The target was a type II toxin-antitoxin system VapC family toxin from Comamonadaceae.

Target sequence: MKVVIDNSVVMRWLFNDGTKADKDYATKVAGLVETHDVHVPALFVAEAANVISRALKAQVINADDSTTCFELINEMAATIASPKDTHAVMQLTQRAQEDNLSAYDASYLLLAENLNCALATLDKDLRKAAKRRKIEIACL

Starting nanobody, numbered sequentially along the chain: QVQLVESGGALVQPGGSLRLSCAASGFRIIFYEIRWYRQAPGKEREWVAGMAGALGRTSYEDSVKGRFTISRDDARNTVYLQMNSLKPEDTAVYYCNVVASGEYWGQGTQVTVSS

A model of the two together, with the target as the first chain:
């Protein structure tokens, strides 16, 4: 079985921050990593790298911490969905406008739709858009 | 199937040191909070230490701070409890614990501190 996992969940695994409800949800999603093929859009790489880079620059984490973050991301064993060509720009723009999402969030939802699988996310706007598209939110 | 297996419990003299291990299987420890608990004879099980998240944020019960150190080896999927400056009141069965799809415990390892 396949699942798309949003960066918002991965950040909870890395930093163990947020509300108890957020952390409890992230723990349930971690169970899916053990049993599902994890998929992420290509922009996930830049998102995760940016968060870790900013945390290093702000001295919230040190180099050893960043190595552990990389280990967790590798343990996800995520399949990265890459666009084939620049037609993806038009597709994502249209979906972002239709769903009232950023292009980043729209890429996660579109990937889940194309794979016909559930989406795991803590982002409320992304959850609302998934509901409108009848895309299951995992672990609810 | 989630399993936790503690080892390393022994008889040691006061002031001595001991390292406990908790070998995990059926899940990857880097995704979860792993906790150590202990239970002395006739007492309730009490929390001792925890390690959470990829960054390994640690926390300790006040009476063990500065003496006990929790650590993790992700490649071996194993959590450790390094116990230094041991006291007779540290005598207990030590358990590791995780909450994942459910709450899981190991069988425990006996630590005895006496002269």
């Amino acid at each position: 079985m396949k699942v798309v996992i949003d960066n918002s969940v991965v950040m909870r695994w890395l930093f163990n921050d947020g509300t108890k409800a957020d952390k409890d949800y992230a723990t349930k999603v971690a169970g899916l990593v053990e049993t599902h093929d994890v998929h992420v859009p290509a922009l996930f790489v830049a998102e995760a790298a940016n968060v870790i880079s900013r945390a290093l620059k702000a001295q919230v984490i040190n180099a050893d911490d960043s190595t552990t973050c990389f280990e967790l991301i590798n343990e996800m064993a995520a399949t990265i969905a890459s666009p084939k060509d620049t037609h993806a720009v038009m597709q994502l723009t249209q979906r972002a406008q239709e769903d009232n999402l950023s292009a980043y969030d729209a890429s996660y939802l579109l990937l889940a739709e194309n794979l016909n699988c559930a989406l795991a996310t803590l982002d409320k706007d992304l959850r609302k858009a998934a509901k409108r598209r009848k895309i299951e939110i995992a672990c609810l | 199937q989630v399993q936790l297996v503690e080892s390393g419990g022994a008889l040691v003299q006061p002031g001595g040191s001991l390292r406990l291990s908790c070998a995990a299987s059926g899940f990857r420890i880097i995704f979860y909070e792993i906790r150590w608990y202990r239970q002395a004879p006739g007492k309730e099980r009490e929390w001792v230490a925890g390690m959470a998240g990829a960054l390994g944020r640690t926390s300790y019960e006040d009476s063990v701070k500065g003496r006990f150190t929790i650590s993790r080896d992700d490649a071996r999927n194993t959590v450790y409890l390094q116990m230094n400056s041991l006291k007779p009141e540290d005598t207990a069965v030590y358990y590791c614990n995780v909450v994942a799809s459910g709450e899981y415990w190991g069988q425990g390892t006996q630590v005895t501190v006496s002269s």

All structures and binding effects described here were computed, not measured.

## Candidate 1

The binder received leucine in place of Phe31 and lysine in place of Ala100. Phe31 had packed against target Trp13, Ala30, Val33, Leu72, Glu75 and Met76, while Ala100 grazed target Thr27.

This binder was predicted to be a far weaker hit than its parent, the starting design, and was dropped. It could not be placed reliably on the target. Leucine may have underfilled the largely hydrophobic site, although the lysine could also have been responsible.

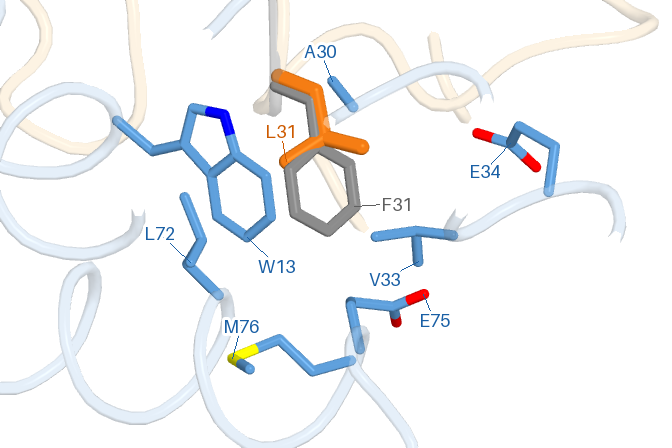
Leucine (orange) in place of Phe31 (gray), laid onto the parent's pose, with target residues including Trp13, Leu72 and Met76 in blue. Throughout, dashed lines are the polar contacts of just the one model drawn; a bond that most other predictions lack is treated as absent in the text.

## Candidate 2

The substitutions were glutamine in place of Arg28, phenylalanine in place of Ile30 and valine in place of Ala54. Arg28 had formed a salt bridge with target Glu75 and a backbone hydrogen bond to Glu34. Ile30 lay against target Glu71 and Leu72, and Ala54 touched target Leu14 and Leu72 while bonding backbone to backbone with Trp13.

In predicted binding, the candidate was far inferior to the parent, which was kept. No dependable complex emerged. Lost charge pairing or crowding by the larger side chains could explain this.

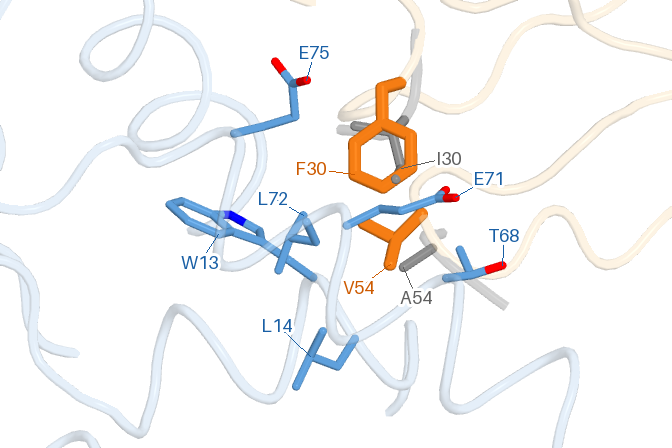
Phenylalanine in place of Ile30 and valine in place of Ala54, near target Trp13, Leu14, Glu71 and Leu72.

## Candidate 3

This candidate carried leucine in place of Phe27, which had brushed target Glu34, and glycine in place of Phe31, which had occupied the site around target Trp13 and Leu72.

The variant seemed, by computation, to bind much less strongly than the parent and was discarded. Its position was uncertain, but removing the Phe31 ring probably left hydrophobic target surface uncovered.

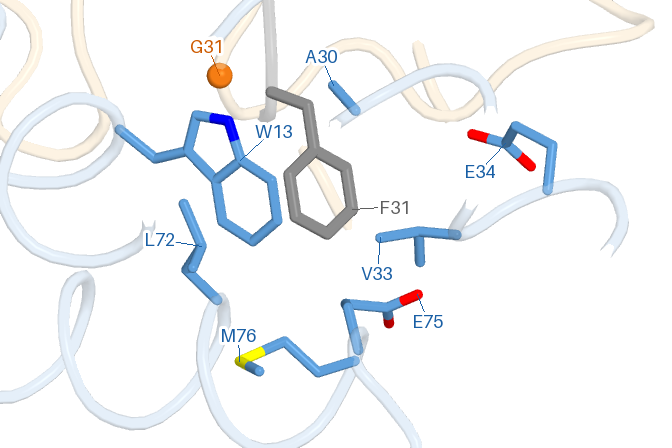
Glycine in place of Phe31, laid onto the parent's pose beside target Trp13, Val33 and Leu72.

## Candidate 4

Threonine in place of Arg28 was combined with glutamate in place of Tyr32. Arg28 had engaged target Glu34 and Glu75, and Tyr32 rested on target Thr27 and Ala30.

Predicted affinity fell sharply, so the parent stayed. The new contacts were unresolved. Removing a positive charge and adding a negative one plausibly suited these target glutamates poorly.

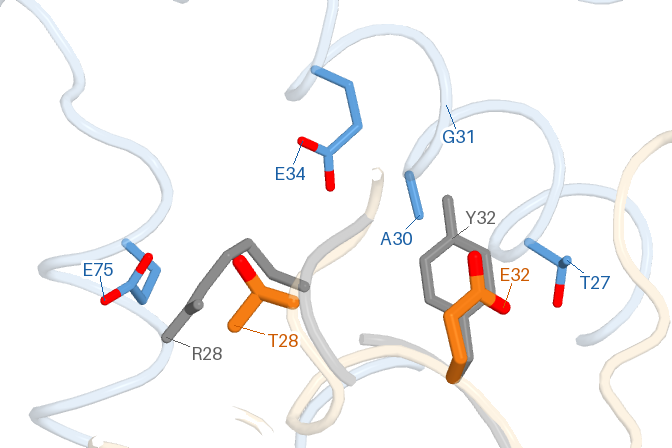
Threonine in place of Arg28 and glutamate in place of Tyr32, overlaid on the parent's pose near target Thr27, Glu34 and Glu75.

## Candidate 5

The binder had phenylalanine in place of Tyr32 and tyrosine in place of Arg57. Tyr32 had covered target Thr27 and Ala30, and Arg57 hydrogen-bonded to the backbone of target Phe15.

It was modelled as a hit comparable to the parent and was not adopted. Phe32 kept the same packing, Tyr57 lay against target Phe15 and Asn16, and binder Leu55 reached target Thr68. The ring at position 32 thus appeared to matter more than its hydroxyl, unless the substitutions offset each other.

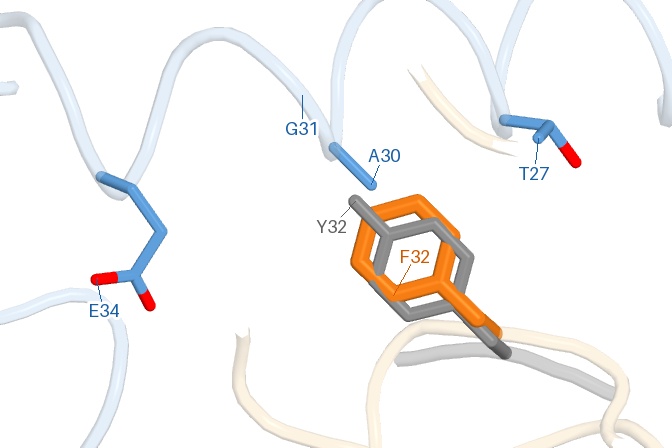
Phenylalanine in place of Tyr32, beside target Thr27 and Ala30.

## Candidate 6

This candidate combined valine in place of Phe27, asparagine in place of Tyr32 and valine in place of Gly53. Tyr32 had packed against target Thr27 and Ala30, whereas Phe27 only skimmed target Glu34, and Gly53 target Trp13 and Asn16.

For binding the target, the set was predicted to be far inferior to the parent and was rejected. No clear binding mode was found. Loss of the Tyr32 ring or added bulk at position 53 may have been the cause.

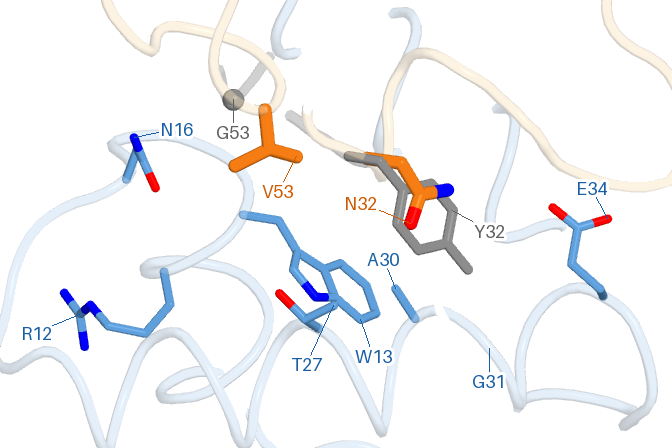
Asparagine in place of Tyr32 and valine in place of Gly53, near target Trp13, Asn16, Thr27 and Ala30.

## Candidate 7

Methionine in place of Tyr32 accompanied asparagine in place of Leu55. Tyr32 had touched target Thr27 and Ala30, and Leu55 target Phe15, Asp65 and Cys69.

The variant was expected to bind far less strongly than the parent and was set aside. It lacked a trustworthy placement. Polar asparagine may have matched the leucine's site poorly, and flexible methionine may not have replaced a flat ring.

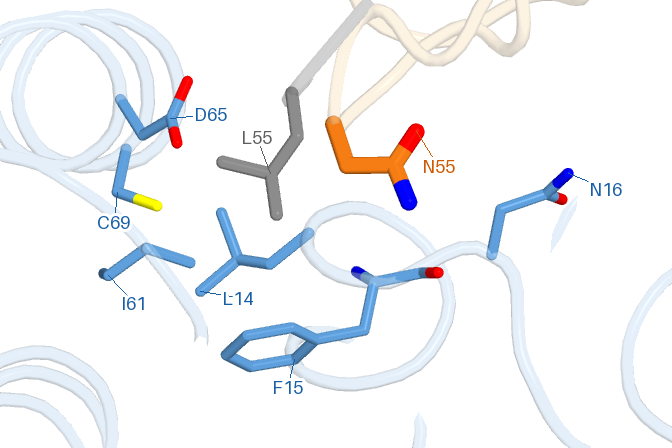
Asparagine in place of Leu55, laid onto the parent's pose near target Phe15, Asp65 and Cys69.

## Candidate 8

The substitutions were glycine in place of Phe31, valine in place of Ala54 and isoleucine in place of Leu55. The original residues had together covered a surface including target Trp13, Leu14, Phe15, Cys69 and Leu72.

Computed affinity dropped steeply, and the parent was retained. Contacts could not be assigned. Glycine at 31 and valine at 54 had each appeared in an earlier large loss, but neither was tested alone.

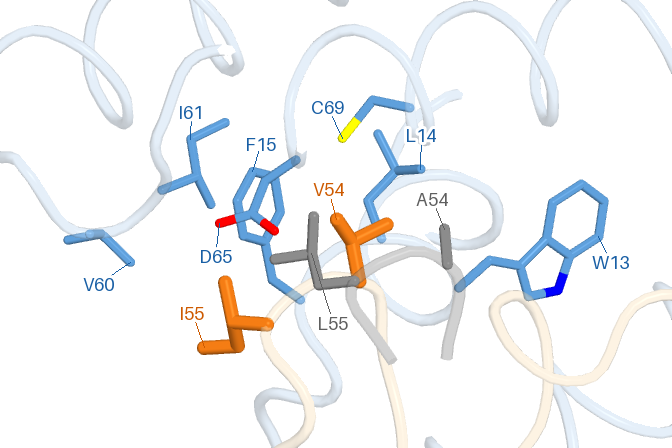
Valine in place of Ala54 and isoleucine in place of Leu55, near target Trp13, Leu14 and Phe15.

## Candidate 9

The binder received isoleucine in place of Phe27, which had grazed target Glu34, and proline in place of Ser101, a CDR3 residue without lasting target contact.

It was predicted to be a stronger hit and became the new parent. Ile27 remained peripheral, but Pro101 packed against target Thr27 and Lys28. Binder Tyr32 and Leu55 gained hydrogen bonds to the backbones of target Ala30 and Leu14, respectively. Binder Ala52 met target Asn16, while binder Ala54 lost target Leu72. Proline's rigid ring plausibly extended the interface along the target helix, although its effect was not isolated.

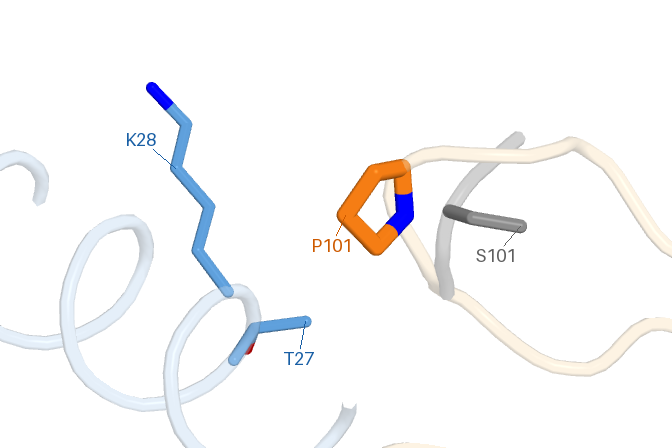
Proline in place of Ser101, beside target Thr27 and Lys28.

## Candidate 10

This candidate carried lysine in place of Arg28, glycine in place of Ala100 and proline in place of Gly102. Arg28 had bonded with target Glu34 and Glu75, Ala100 brushed target Thr27, and Gly102 had no consistent contact.

In modelled binding, the candidate was far superior to the parent and replaced it. Binder Lys28 kept arginine's interactions, packed against both glutamates and hydrogen-bonded to the Glu75 backbone. Gly100 only skimmed target Asp24 and Thr27, and Pro102 found no steady partner. Binder Glu33 gained a hydrogen bond to target Asn16 and Pro101 reached target Asp24, while Tyr32 lost its bond to target Ala30. A closer-fitting lysine, a reshaped CDR3 or both could have produced the gain.

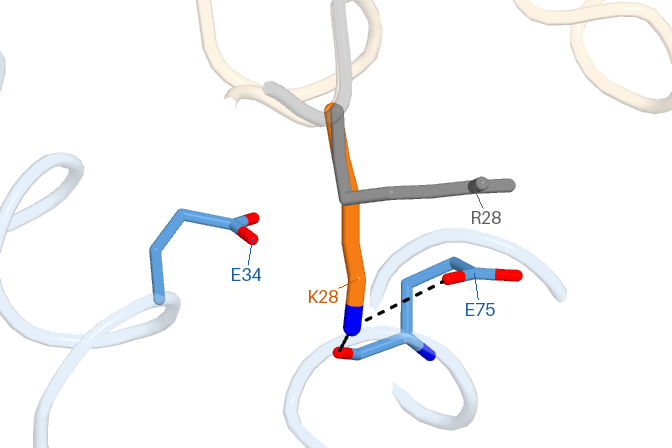
Lysine in place of Arg28, with target Glu34 and Glu75.

## Candidate 11

The substitutions were serine in place of Tyr32, aspartate in place of Arg57 and asparagine in place of Gly100. In this parent, Tyr32 covered target Thr27 and Ala30 and hydrogen-bonded to the target's Gly31 backbone. Arg57 had no lasting contact, and Gly100 grazed target Asp24 and Thr27.

The variant appeared in the predictions to bind much less strongly and was dropped. Its orientation was unresolved, though losing the Tyr32 ring was again a possible cause.

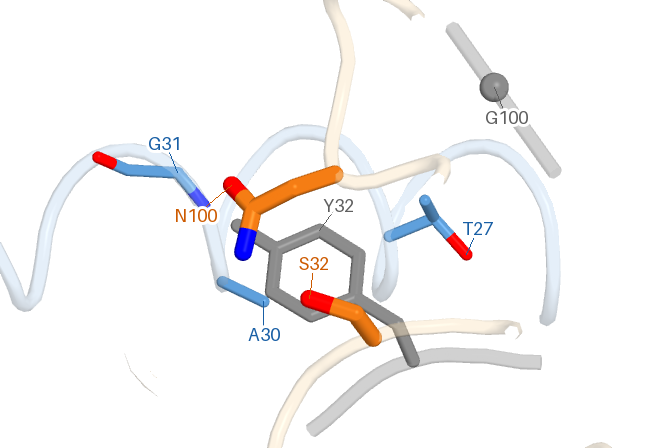
Serine in place of Tyr32 and asparagine in place of Gly100, near target Thr27, Ala30 and Gly31.

## Candidate 12

Arginine in place of Ile27 was paired with serine in place of Glu33. Ile27 had lightly touched target Glu34, and Glu33 hydrogen-bonded to target Asn16.

Predicted affinity went down, and the parent stayed. Arg27 merely brushed target Gly31 and Glu34, forming no salt bridge. Ser33 scarcely reached Asn16, and binder Ala54 lost a backbone bond to target Leu14. Serine was probably too short to preserve glutamate's hydrogen bond.

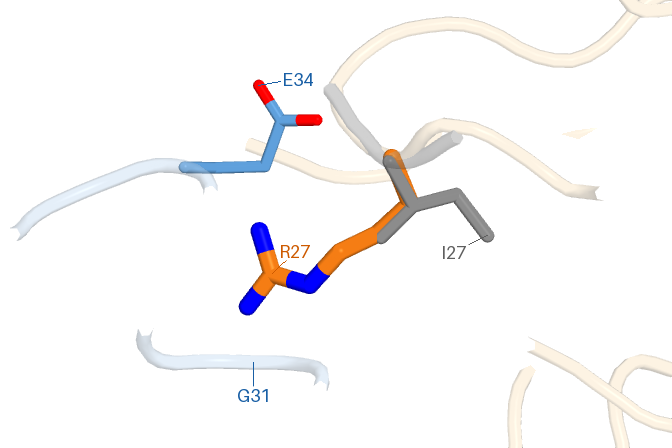
Arginine in place of Ile27, near target Gly31 and Glu34.

## Candidate 13

The binder had alanine in place of Gly26, tyrosine in place of Glu33 and proline in place of Leu55. Gly26 had skimmed target Glu34, and Glu33 bonded to target Asn16. Leu55 had bonded backbone to backbone with target Leu14 and packed against it, Phe15, Asp65, Thr68 and Cys69.

This was computed to be a far weaker hit than the parent and was discarded. Ala26 and Tyr33 made only glancing contacts, and Pro55 retained just target Asp65. Binder Tyr32 and Ala54 lost their hydrogen bonds to target Gly31 and Trp13, and Ile30 lost its packing against target Glu75. Proline, which lacks a backbone amide hydrogen, likely disrupted CDR2's pairing with the target.

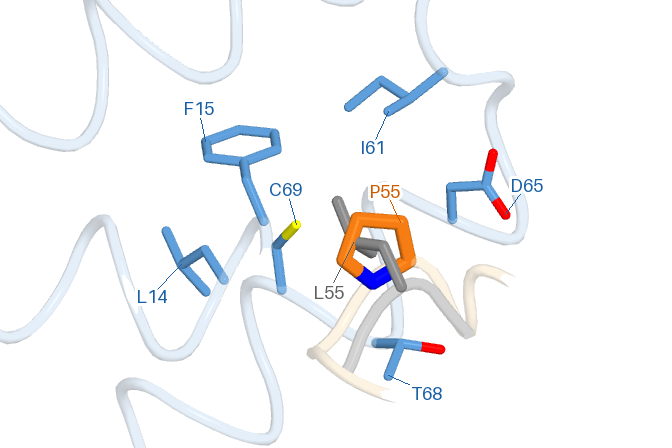
Proline in place of Leu55, near target Leu14, Phe15, Asp65 and Cys69.

## Candidate 14

Leucine in place of Gly100 accompanied serine in place of Pro101. Gly100 had grazed target Asp24 and Thr27, while Pro101 packed against both and target Lys28.

In predicted binding, the pair left the binder far inferior to the parent, which was kept. Leu100 only brushed target Thr27, Ser101 held no stable contact, and binder Glu33 lost its bond to target Asn16. This supported a role for proline's packing, although leucine may also have altered the loop.

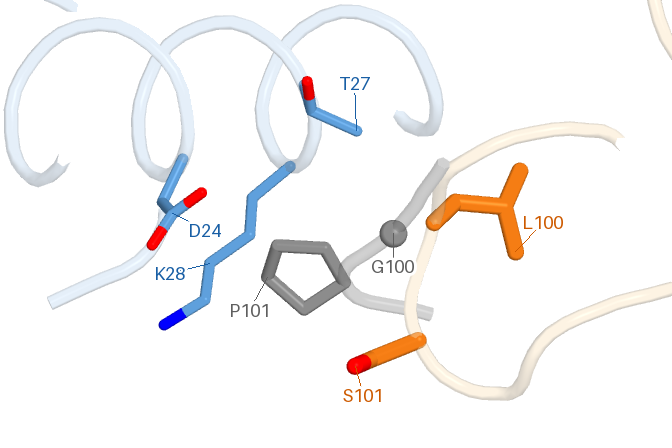
Leucine in place of Gly100 and serine in place of Pro101, beside target Asp24, Thr27 and Lys28.

## Candidate 15

The binder received isoleucine in place of Lys28 and leucine in place of Tyr32. The lysine had engaged target Glu34 and Glu75, and the tyrosine target Thr27, Ala30 and Gly31.

The variant was predicted to bind far less strongly than the parent and was not adopted. Ile28 still packed against both glutamates but lost the salt bridge and hydrogen bonds, and Leu32 hardly reached target Thr27 and Ala30. Aliphatic side chains apparently replaced neither the charge nor the ring.

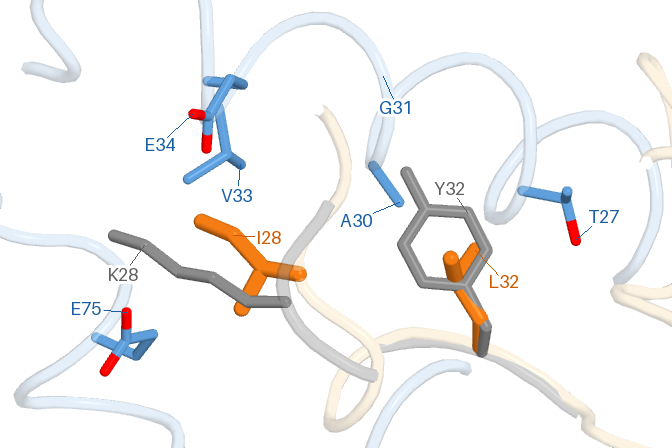
Isoleucine in place of binder Lys28 and leucine in place of Tyr32, near target Thr27, Ala30, Glu34 and Glu75.

## Final design

Candidate 10 was the best overall, with a confidently modelled interface and far stronger predicted binding than the start. It carried Ile27 and Pro101 from candidate 9, together with Lys28, Gly100 and Pro102.

Final sequence: QVQLVESGGALVQPGGSLRLSCAASGIKIIFYEIRWYRQAPGKEREWVAGMAGALGRTSYEDSVKGRFTISRDDARNTVYLQMNSLKPEDTAVYYCNVVGPPEYWGQGTQVTVSS

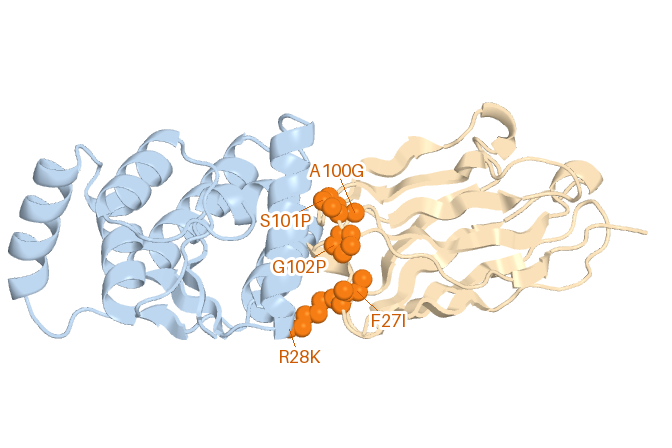
The final complex, with the target pale blue, the binder pale orange and side chains that differ from the start as orange spheres.

In the binder's CDR1, the predictions favored a positive residue at 28, lysine in the best design, facing target Glu34 and Glu75. They also favored Ile30 and Phe31 on the hydrophobic surface around target Leu72, an aromatic ring at 32 over target Thr27 and Ala30, and Glu33 reaching target Asn16. In CDR2, they favored a small residue at 54 and leucine at 55, with backbones free to pair with target Trp13 and Leu14. In CDR3, they favored glycine-proline-proline at 100 to 102, setting Pro101 against target Asp24, Thr27 and Lys28.

Predicted losses accompanied neutral residues at 28, nonaromatic residues at 31 or 32, valine at 54, replacement of Leu55 and side chains larger than alanine at 100. Because every candidate combined substitutions, each of these preferences remained an inference.